# Substitutions in a minibinder against a Capnocytophaga Roadblock/LAMTOR2 protein

The surface covered by the binder combined an exposed β-strand edge with a neighboring helical face, with aromatic and aliphatic side chains lying between them. It belonged to a Roadblock/LAMTOR2 domain-containing protein from Capnocytophaga, and the binder was a 67-residue miniprotein. All structures here were predicted, and all outcomes were computed from their interfaces rather than measured.

Target sequence: MEQFLNEYVTELYSNVSGAISVSLVSTLDGSILAYKAREGVDNRLASSYQLEIFRNAILSFENTEGLNNKTVDDVSIVYQGQTHLIGLLQSKKILDHIILDDTANVGMAKLLIRKIRTEAEKKSF

Starting binder: ETILIEIDPTGKDEEPESVVLEVEVDDDGEVTIKMFDKDGEEIKNMSDEVKEKMAEVIKKFVEEYNN

Here is the predicted structure of the unmutated complex.
Amino acid sequence: MEQFLNEYVTELYSNVSGAISVSLVSTLDGSILAYKAREGVDNRLASSYQLEIFRNAILSFENTEGLNNKTVDDVSIVYQGQTHLIGLLQSKKILDHIILDDTANVGMAKLLIRKIRTEAEKKSF
Amino acid sequence: ETILIEIDPTGKDEEPESVVLEVEVDDDGEVTIKMFDKDGEEIKNMSDEVKEKMAEVIKKFVEEYNN
Repeated sequence: MEQFLNEYVTELYSNVSGAISVSLVSTLDGSILAYKAREGVDNRLASSYQLEIFRNAILSFENTEGLNNKTVDDVSIVYQGQTHLIGLLQSKKILDHIILDDTANVGMAKLLIRKIRTEAEKKSF
Repeated sequence: ETILIEIDPTGKDEEPESVVLEVEVDDDGEVTIKMFDKDGEEIKNMSDEVKEKMAEVIKKFVEEYNN
């Protein structure tokens, strides 16, 4: 299982153009389950805050008429020229957190990430 | 400065109704949030309590990310 998580983050990091870091975050406690990043980059602390942001996105839908029958699958954050892509895996036990630099094609990145996630979920998770 | 947060509901075969939060952080660190539907219309029925919680989390994220 641990080796599979490391293979998954490596596949995301290697195939998504513009990726700065990839983290897998436990939805239980916000701990980092796997991590891959550019040399000298450590975004692990920042990645743990993504769980709180994702939970508050869920609360926003739950407490808004017209949105309370929907679930939250993905959250995107654009901040300081970087794009953070946060997605909930099918098991609902893991969030992936990908940070993209300003050279990335965000639309293409979203499609590729979802494809890789779907294939990984067929094998395990 | 402005932070854009896009929240996507289940993005399978159904047409997604993305919600965008426009978050402004002024020079004093004060955070304001506006929420828009997929058509760009402001969503005004979100509770003030939920807005306040999201603003608090975003403020912490910004502080930690920059330090």

In the starting model, the binder's first strand paired with the target's edge through backbone hydrogen bonds to Thr71, Asp73, Asp74, Ser76 and Val78. The binder's helix lay along the target's helical face from Tyr49 to Asn63 and ended beside target Tyr79. Each variant was made from the running best, initially this design, and compared with it.

## 1. p.Asn45Arg and p.Glu64Phe

Binder loop residue Asn45 only grazed target Asn63, Thr64 and Glu65, while Glu64 in the binder's helix rested against target Tyr49. The variant ranked worse and was dropped. It could not be placed reliably on the target, so no contacts explained the loss, and neither substitution could be singled out.

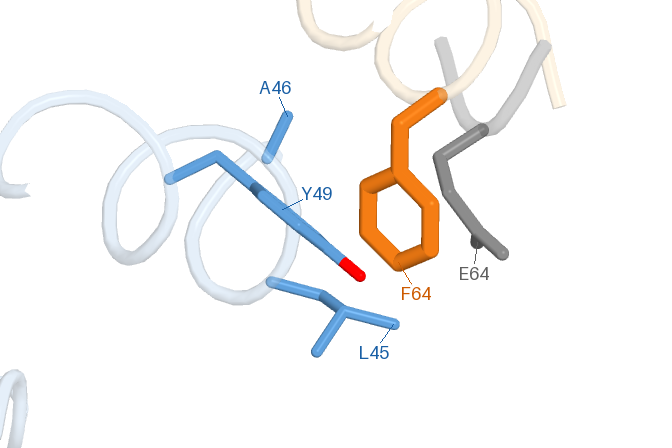
The p.Glu64Phe site, with the old side chain in gray, the new one in orange, and target Leu45, Ala46 and Tyr49 in blue. Each close-up shows one of several predicted models, with close polar atoms joined by dashes; the discussion ignores those that don't recur across predictions.

## 2. p.Lys12Glu

Lys12, in the binder's first strand, had no persistent contact with the target. Computed binding went up with the charge reversal, and this became the running best. Glu12 also lacked a steady partner, although binder Val50 now reached target Leu59 and binder Phe61 reached target Ala46. A better electrostatic match to target Lys70 was conceivable, but the contacts gave no direct explanation.

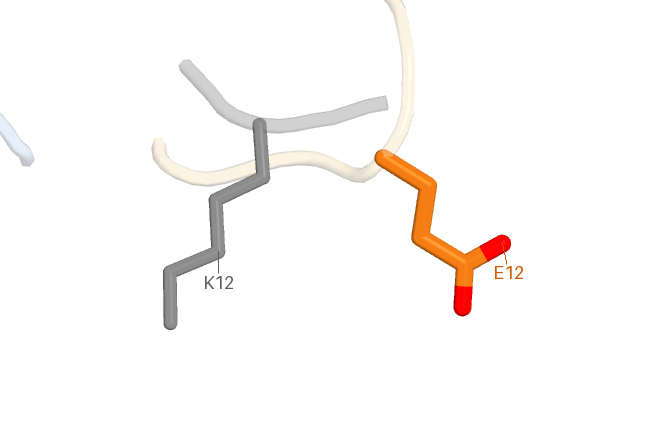
The p.Lys12Glu site, with the old binder superposed on the new pose and no target residue near enough to draw.

## 3. p.Ile7Leu and p.Glu64Tyr

Ile7, in the binder's first strand, sat among target Ala57, Phe61 and Val72, and binder Glu64 lay against target Leu45, Ala46 and Tyr49. The pair was predicted to diminish binding and was not kept. Leu7 exchanged target Val72 for Val75, while Tyr64 retained the same neighbors. Losing a β-branched strand residue or adding a bulky ring to the helix could each have been responsible.

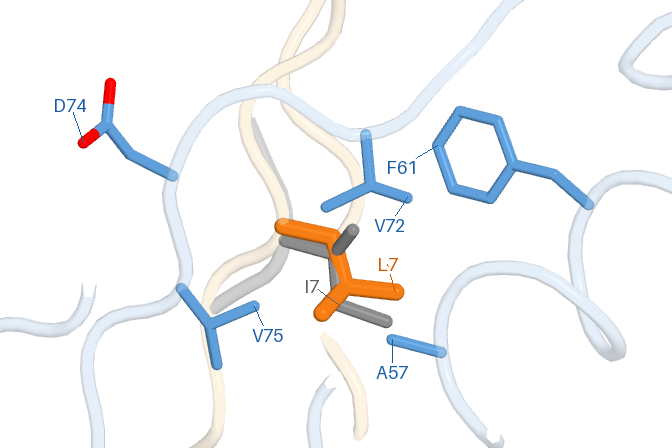
The p.Ile7Leu site among target Ala57, Phe61, Val72, Asp74 and Val75.

## 4. p.Asn66Leu

Near the end of the binder's helix, Asn66 formed hydrogen bonds with target Tyr79 and Gln80. Computed binding went down sharply, so asparagine stayed. The prediction gave no trustworthy arrangement of the complex. Since a leucine side chain cannot form hydrogen bonds, the likely reading was that this helix end preferred a polar residue.

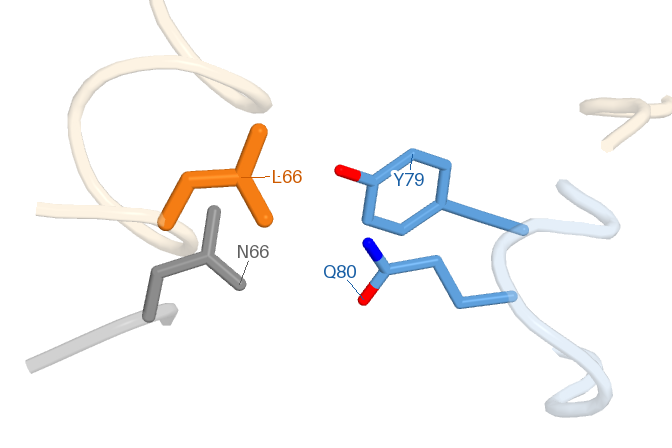
The p.Asn66Leu site beside target Tyr79 and Gln80.

## 5. p.Glu17Ile and p.Phe61Gln

Glu17, in the binder's second strand, made a salt bridge with target Lys70, and Phe61 in the binder's helix nestled against target Ala46, Ile53 and His84. This variant ranked far worse and was discarded. Its binding mode was unresolved. Putting a polar amide in a largely hydrophobic pocket was a plausible cause, though its effect could not be separated from removing the salt bridge.

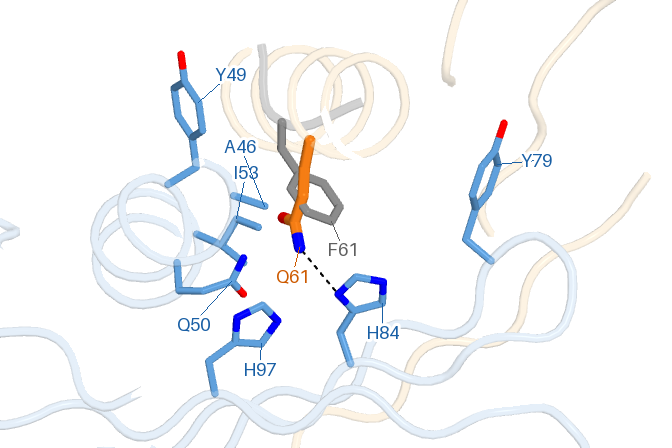
The p.Phe61Gln site with target residues including Ala46, Tyr49, Ile53, Tyr79 and His84.

## 6. p.Met54Ser and p.Phe61Asn

On the binder's helix, Met54 touched target Ile53 and Asn56, while binder Phe61 occupied the pocket formed by target Ala46, Ile53 and His84. Together the substitutions were predicted to destabilize the complex severely, and neither was retained. No dependable pose emerged. Both replaced large hydrophobic side chains with small polar ones, probably stripping away the cover over target Ile53.

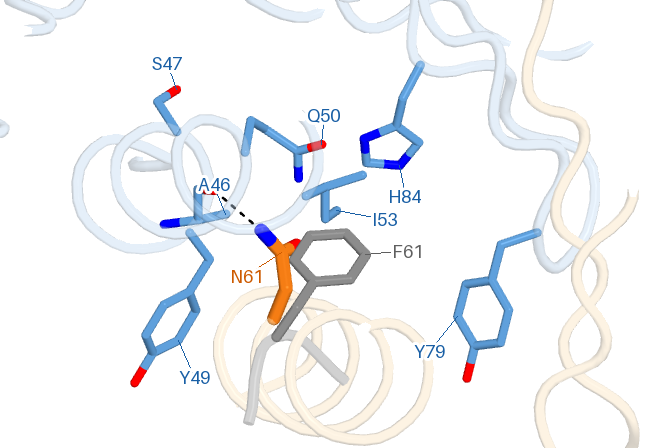
The p.Phe61Asn site with target residues including Ala46, Tyr49, Ile53 and His84.

## 7. p.Pro9Tyr and p.Phe61Trp

Pro9, in the binder's first strand, leaned on target Lys70, and binder Phe61 contacted target Ala46, Ile53 and His84. The combination was predicted to boost binding and became the running best.

Tyr9 reached target Phe61 and Leu67 as well as Lys70, while Trp61 spanned target Tyr49, Ile53, Ile77, Tyr79 and His84. Binder Thr10 shifted its hydrogen bonding from target Thr71 to Asp73, and binder Glu17 lost its salt bridge. The larger rings probably filled both ends of the interface more fully, although the credit could not be divided.

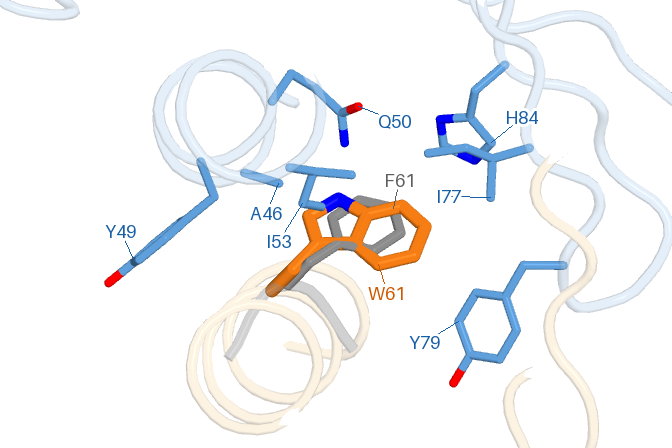
The p.Phe61Trp site with target residues including Tyr49, Ile53, Ile77, Tyr79 and His84.

## 8. p.Glu1Ile and p.Lys60Ile

The binder's N-terminal Glu1 lay against target Tyr79 and hydrogen-bonded to it, while Lys60 in the binder's helix rested on target Tyr49. The change was computed to be unfavorable and was set aside. Each isoleucine still touched its tyrosine, but the hydrogen bond disappeared, as did a salt bridge that binder Glu12 had by then formed with target Lys70. Extra hydrophobicity apparently did not repay those polar losses.

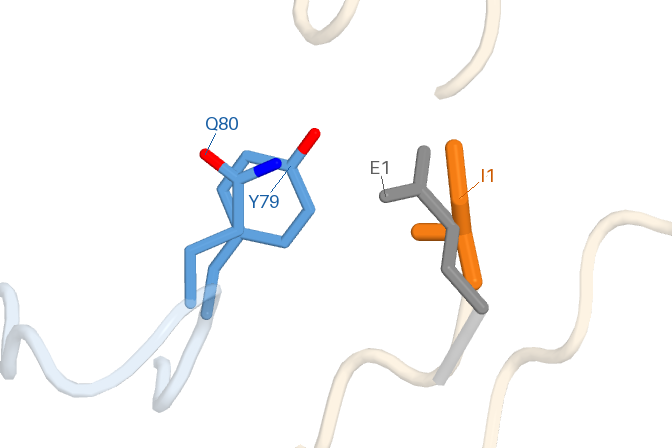
The p.Glu1Ile site beside target Tyr79 and Gln80.

## 9. p.Glu1Phe and p.Leu4Tyr

In the binder's first strand, Glu1 engaged target Tyr79, and Leu4 paired through its backbone with target Val78. Computed binding went down, leaving the running best unchanged. Phe1 merely brushed Tyr79, and Tyr4 made only glancing contact with target Ser76, Ile77 and Val78. One or both rings may have loosened this end of the strand pairing.

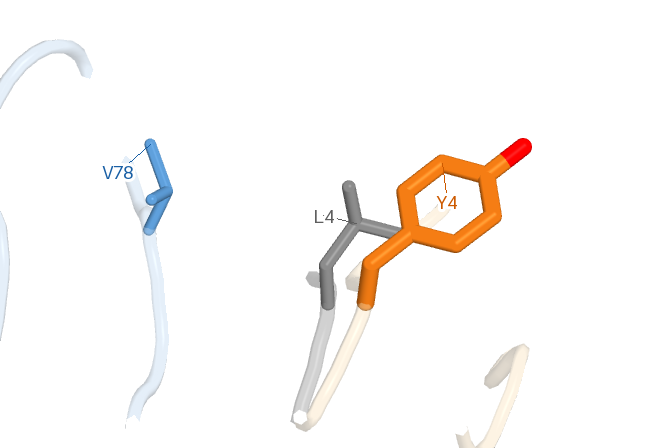
The p.Leu4Tyr site next to target Val78.

## 10. p.Tyr9Leu

Binder Tyr9 lay across target Phe61, Leu67 and Lys70. Leucine ranked worse, so tyrosine remained. Leu9 kept target Phe61 and Lys70 but touched Val72 instead of Leu67, and the salt bridge from binder Glu12 was lost. This single substitution showed that the side chain at position 9 mattered, perhaps because tyrosine's shape and reach suited the target loop.

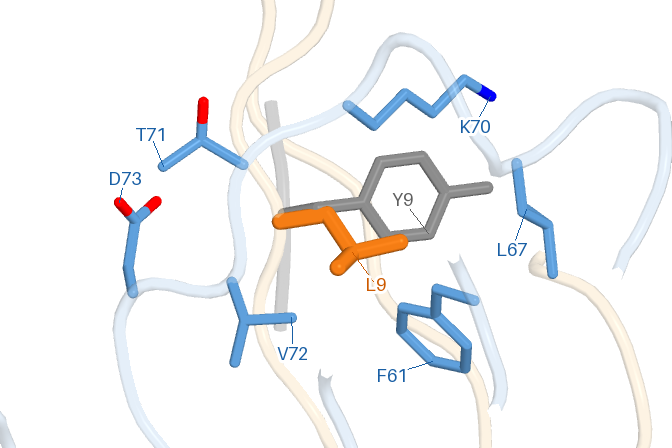
The p.Tyr9Leu site with target residues including Phe61, Leu67, Lys70 and Val72.

## 11. p.Tyr9Trp and p.Met54Ser

Binder Tyr9 contacted target Phe61, Leu67 and Lys70, and binder Met54 sat against target Asn56 and Ala57. These substitutions were predicted to destabilize the complex and were not carried forward. Trp9 preserved the tyrosine's partners, whereas Ser54 scarcely reached target Asn56 and Ser60. Lost methionine packing seemed the likelier cause, though a cost from tryptophan remained possible.

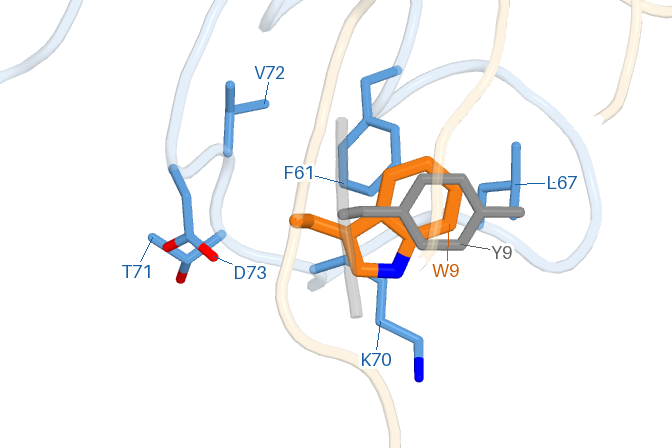
The p.Tyr9Trp site with target residues including Phe61, Leu67 and Lys70.

## 12. p.Glu64Val and p.Asn66Asp

Binder Glu64 touched target Leu45, Ala46 and Tyr49, and binder Asn66 hydrogen-bonded to target Tyr79 and Gln80. Computed binding was essentially unchanged, and the running best stood. Val64 kept the same neighbors, Asp66 held the bond to Tyr79, and binder Glu1 picked up one to Gln80. Aspartate may have preserved the polarity that leucine lacked at position 66, although opposing effects could also have cancelled.

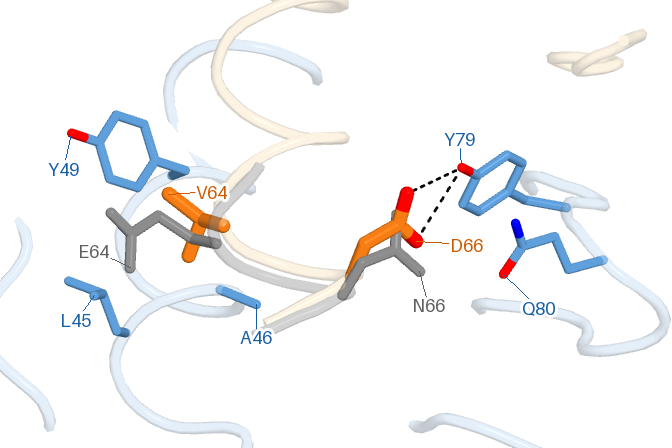
The p.Glu64Val and p.Asn66Asp sites with target Leu45, Ala46, Tyr49, Tyr79 and Gln80.

## 13. p.Glu64Asp

Binder Glu64 lay against target Leu45, Ala46 and Tyr49 without hydrogen-bonding to them. Shortening it by one methylene was predicted to stabilize the complex, giving a new running best. Asp64 both touched Tyr49 and formed a hydrogen bond with it. Farther away, binder Ile7, Val19 and Met35 gained contact with target Val75, Leu67 and Phe61, respectively. With the charge unchanged, the benefit probably came from better placement of the carboxylate.

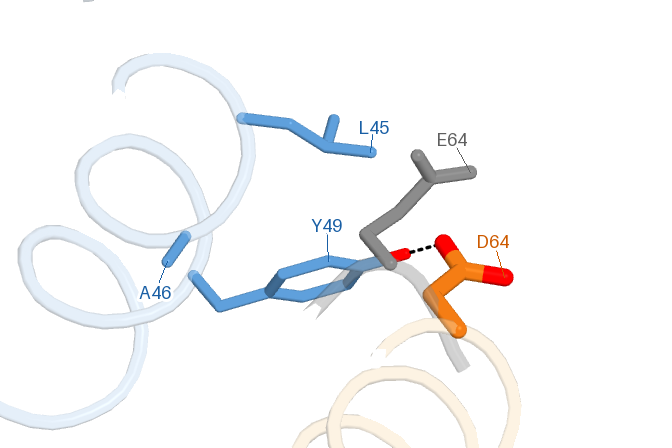
The p.Glu64Asp site beside target Leu45, Ala46 and Tyr49.

## 14. p.Thr10Asn

Thr10, in the binder's first strand, held target Asp73 through backbone and side-chain hydrogen bonding. The variant ranked about the same, and threonine was retained. Asn10 kept only the backbone interaction, suggesting that the other bond contributed little.

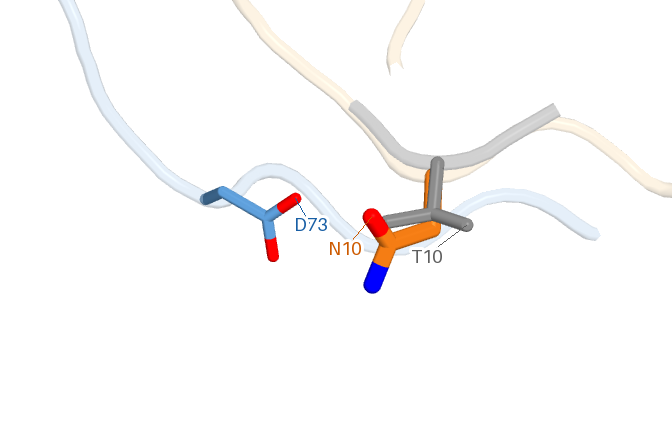
The p.Thr10Asn site next to target Asp73.

## 15. p.Glu6Asp and p.Ile58Val

Binder Glu6 paired through its backbone with target Ser76 and formed a salt bridge with target Lys110, while Ile58 in the binder's helix only skimmed target Ile53. The pair was predicted to diminish binding and was dropped. Asp6 kept the strand pairing but lost the salt bridge, and Val58 settled against Ile53. The contacts just gained by binder Ile7, Val19 and Met35 also vanished. Aspartate may have been too short to reach Lys110, but its effect was not isolated.

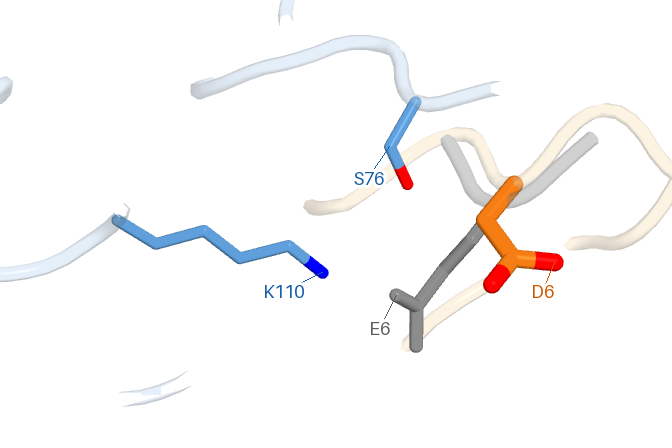
The p.Glu6Asp site with target Ser76 and Lys110.

## 16. p.Met46Phe and p.Tyr65Glu

Binder loop residue Met46 had only marginal contact with target Ser60. Tyr65, in the binder's helix, lay against target Tyr79 and Gln80 and hydrogen-bonded to target Gln82. The change was computed to be favorable, and both substitutions were kept. Phe46 rested on Ser60, Glu65 retained only Tyr79, and binder Asn66 lost its hydrogen bond to that tyrosine. Firmer loop packing may have outweighed these losses, but the contacts explained the gain only partly.

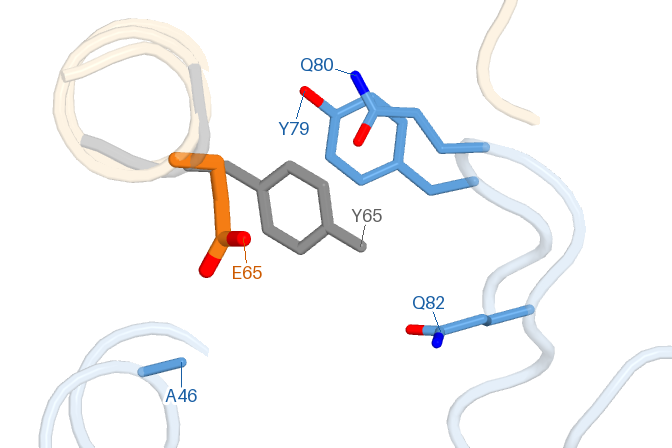
The p.Tyr65Glu site with target Ala46, Tyr79, Gln80 and Gln82.

## The final design and what the target favored

Variant 16 was the best overall, ranking far better than the start, with a confidently predicted interface. It carried p.Pro9Tyr, p.Lys12Glu, p.Met46Phe, p.Phe61Trp, p.Glu64Asp and p.Tyr65Glu.

Final binder: ETILIEIDYTGEDEEPESVVLEVEVDDDGEVTIKMFDKDGEEIKNFSDEVKEKMAEVIKKWVEDENN

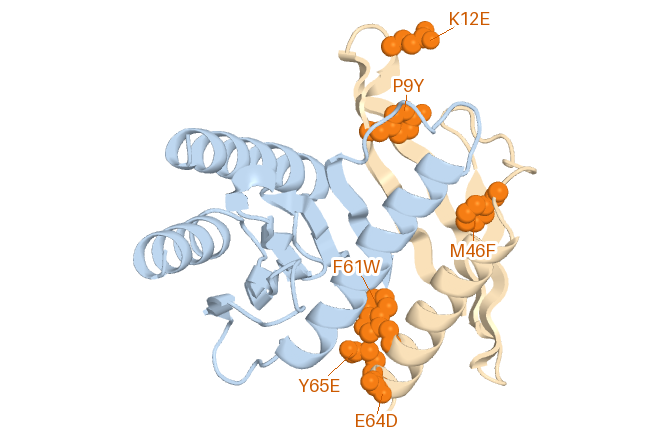
The whole final complex, with the target in pale blue, the binder in pale orange and side chains that differ from the start as orange spheres.

The predictions favored a binder strand paired with the target's edge through positions 4, 6, 8 and 10, supported by hydrophobic packing. At one end, binder Ile7 and Tyr9 gathered around target Phe61. At the other, a large aromatic at binder position 61 filled the pocket by target Ile53, Tyr79 and His84, with binder Met54 covering the helical face between them.

Around that core, the preferred designs had a long acid at binder position 6 for target Lys110, a short acid at 64 for target Tyr49, glutamate rather than lysine at 12, and polar residues at 1 and 66. Binder Phe46 and Glu65 were favored as a pair.

The clearest things to avoid, in these predictions, were leucines at binder positions 9 and 66. Paired substitutions argued, with less certainty about each member, against polar amides at 61, serine at 54, aromatic rings at 4 or 64, and hydrophobic replacements for Glu1.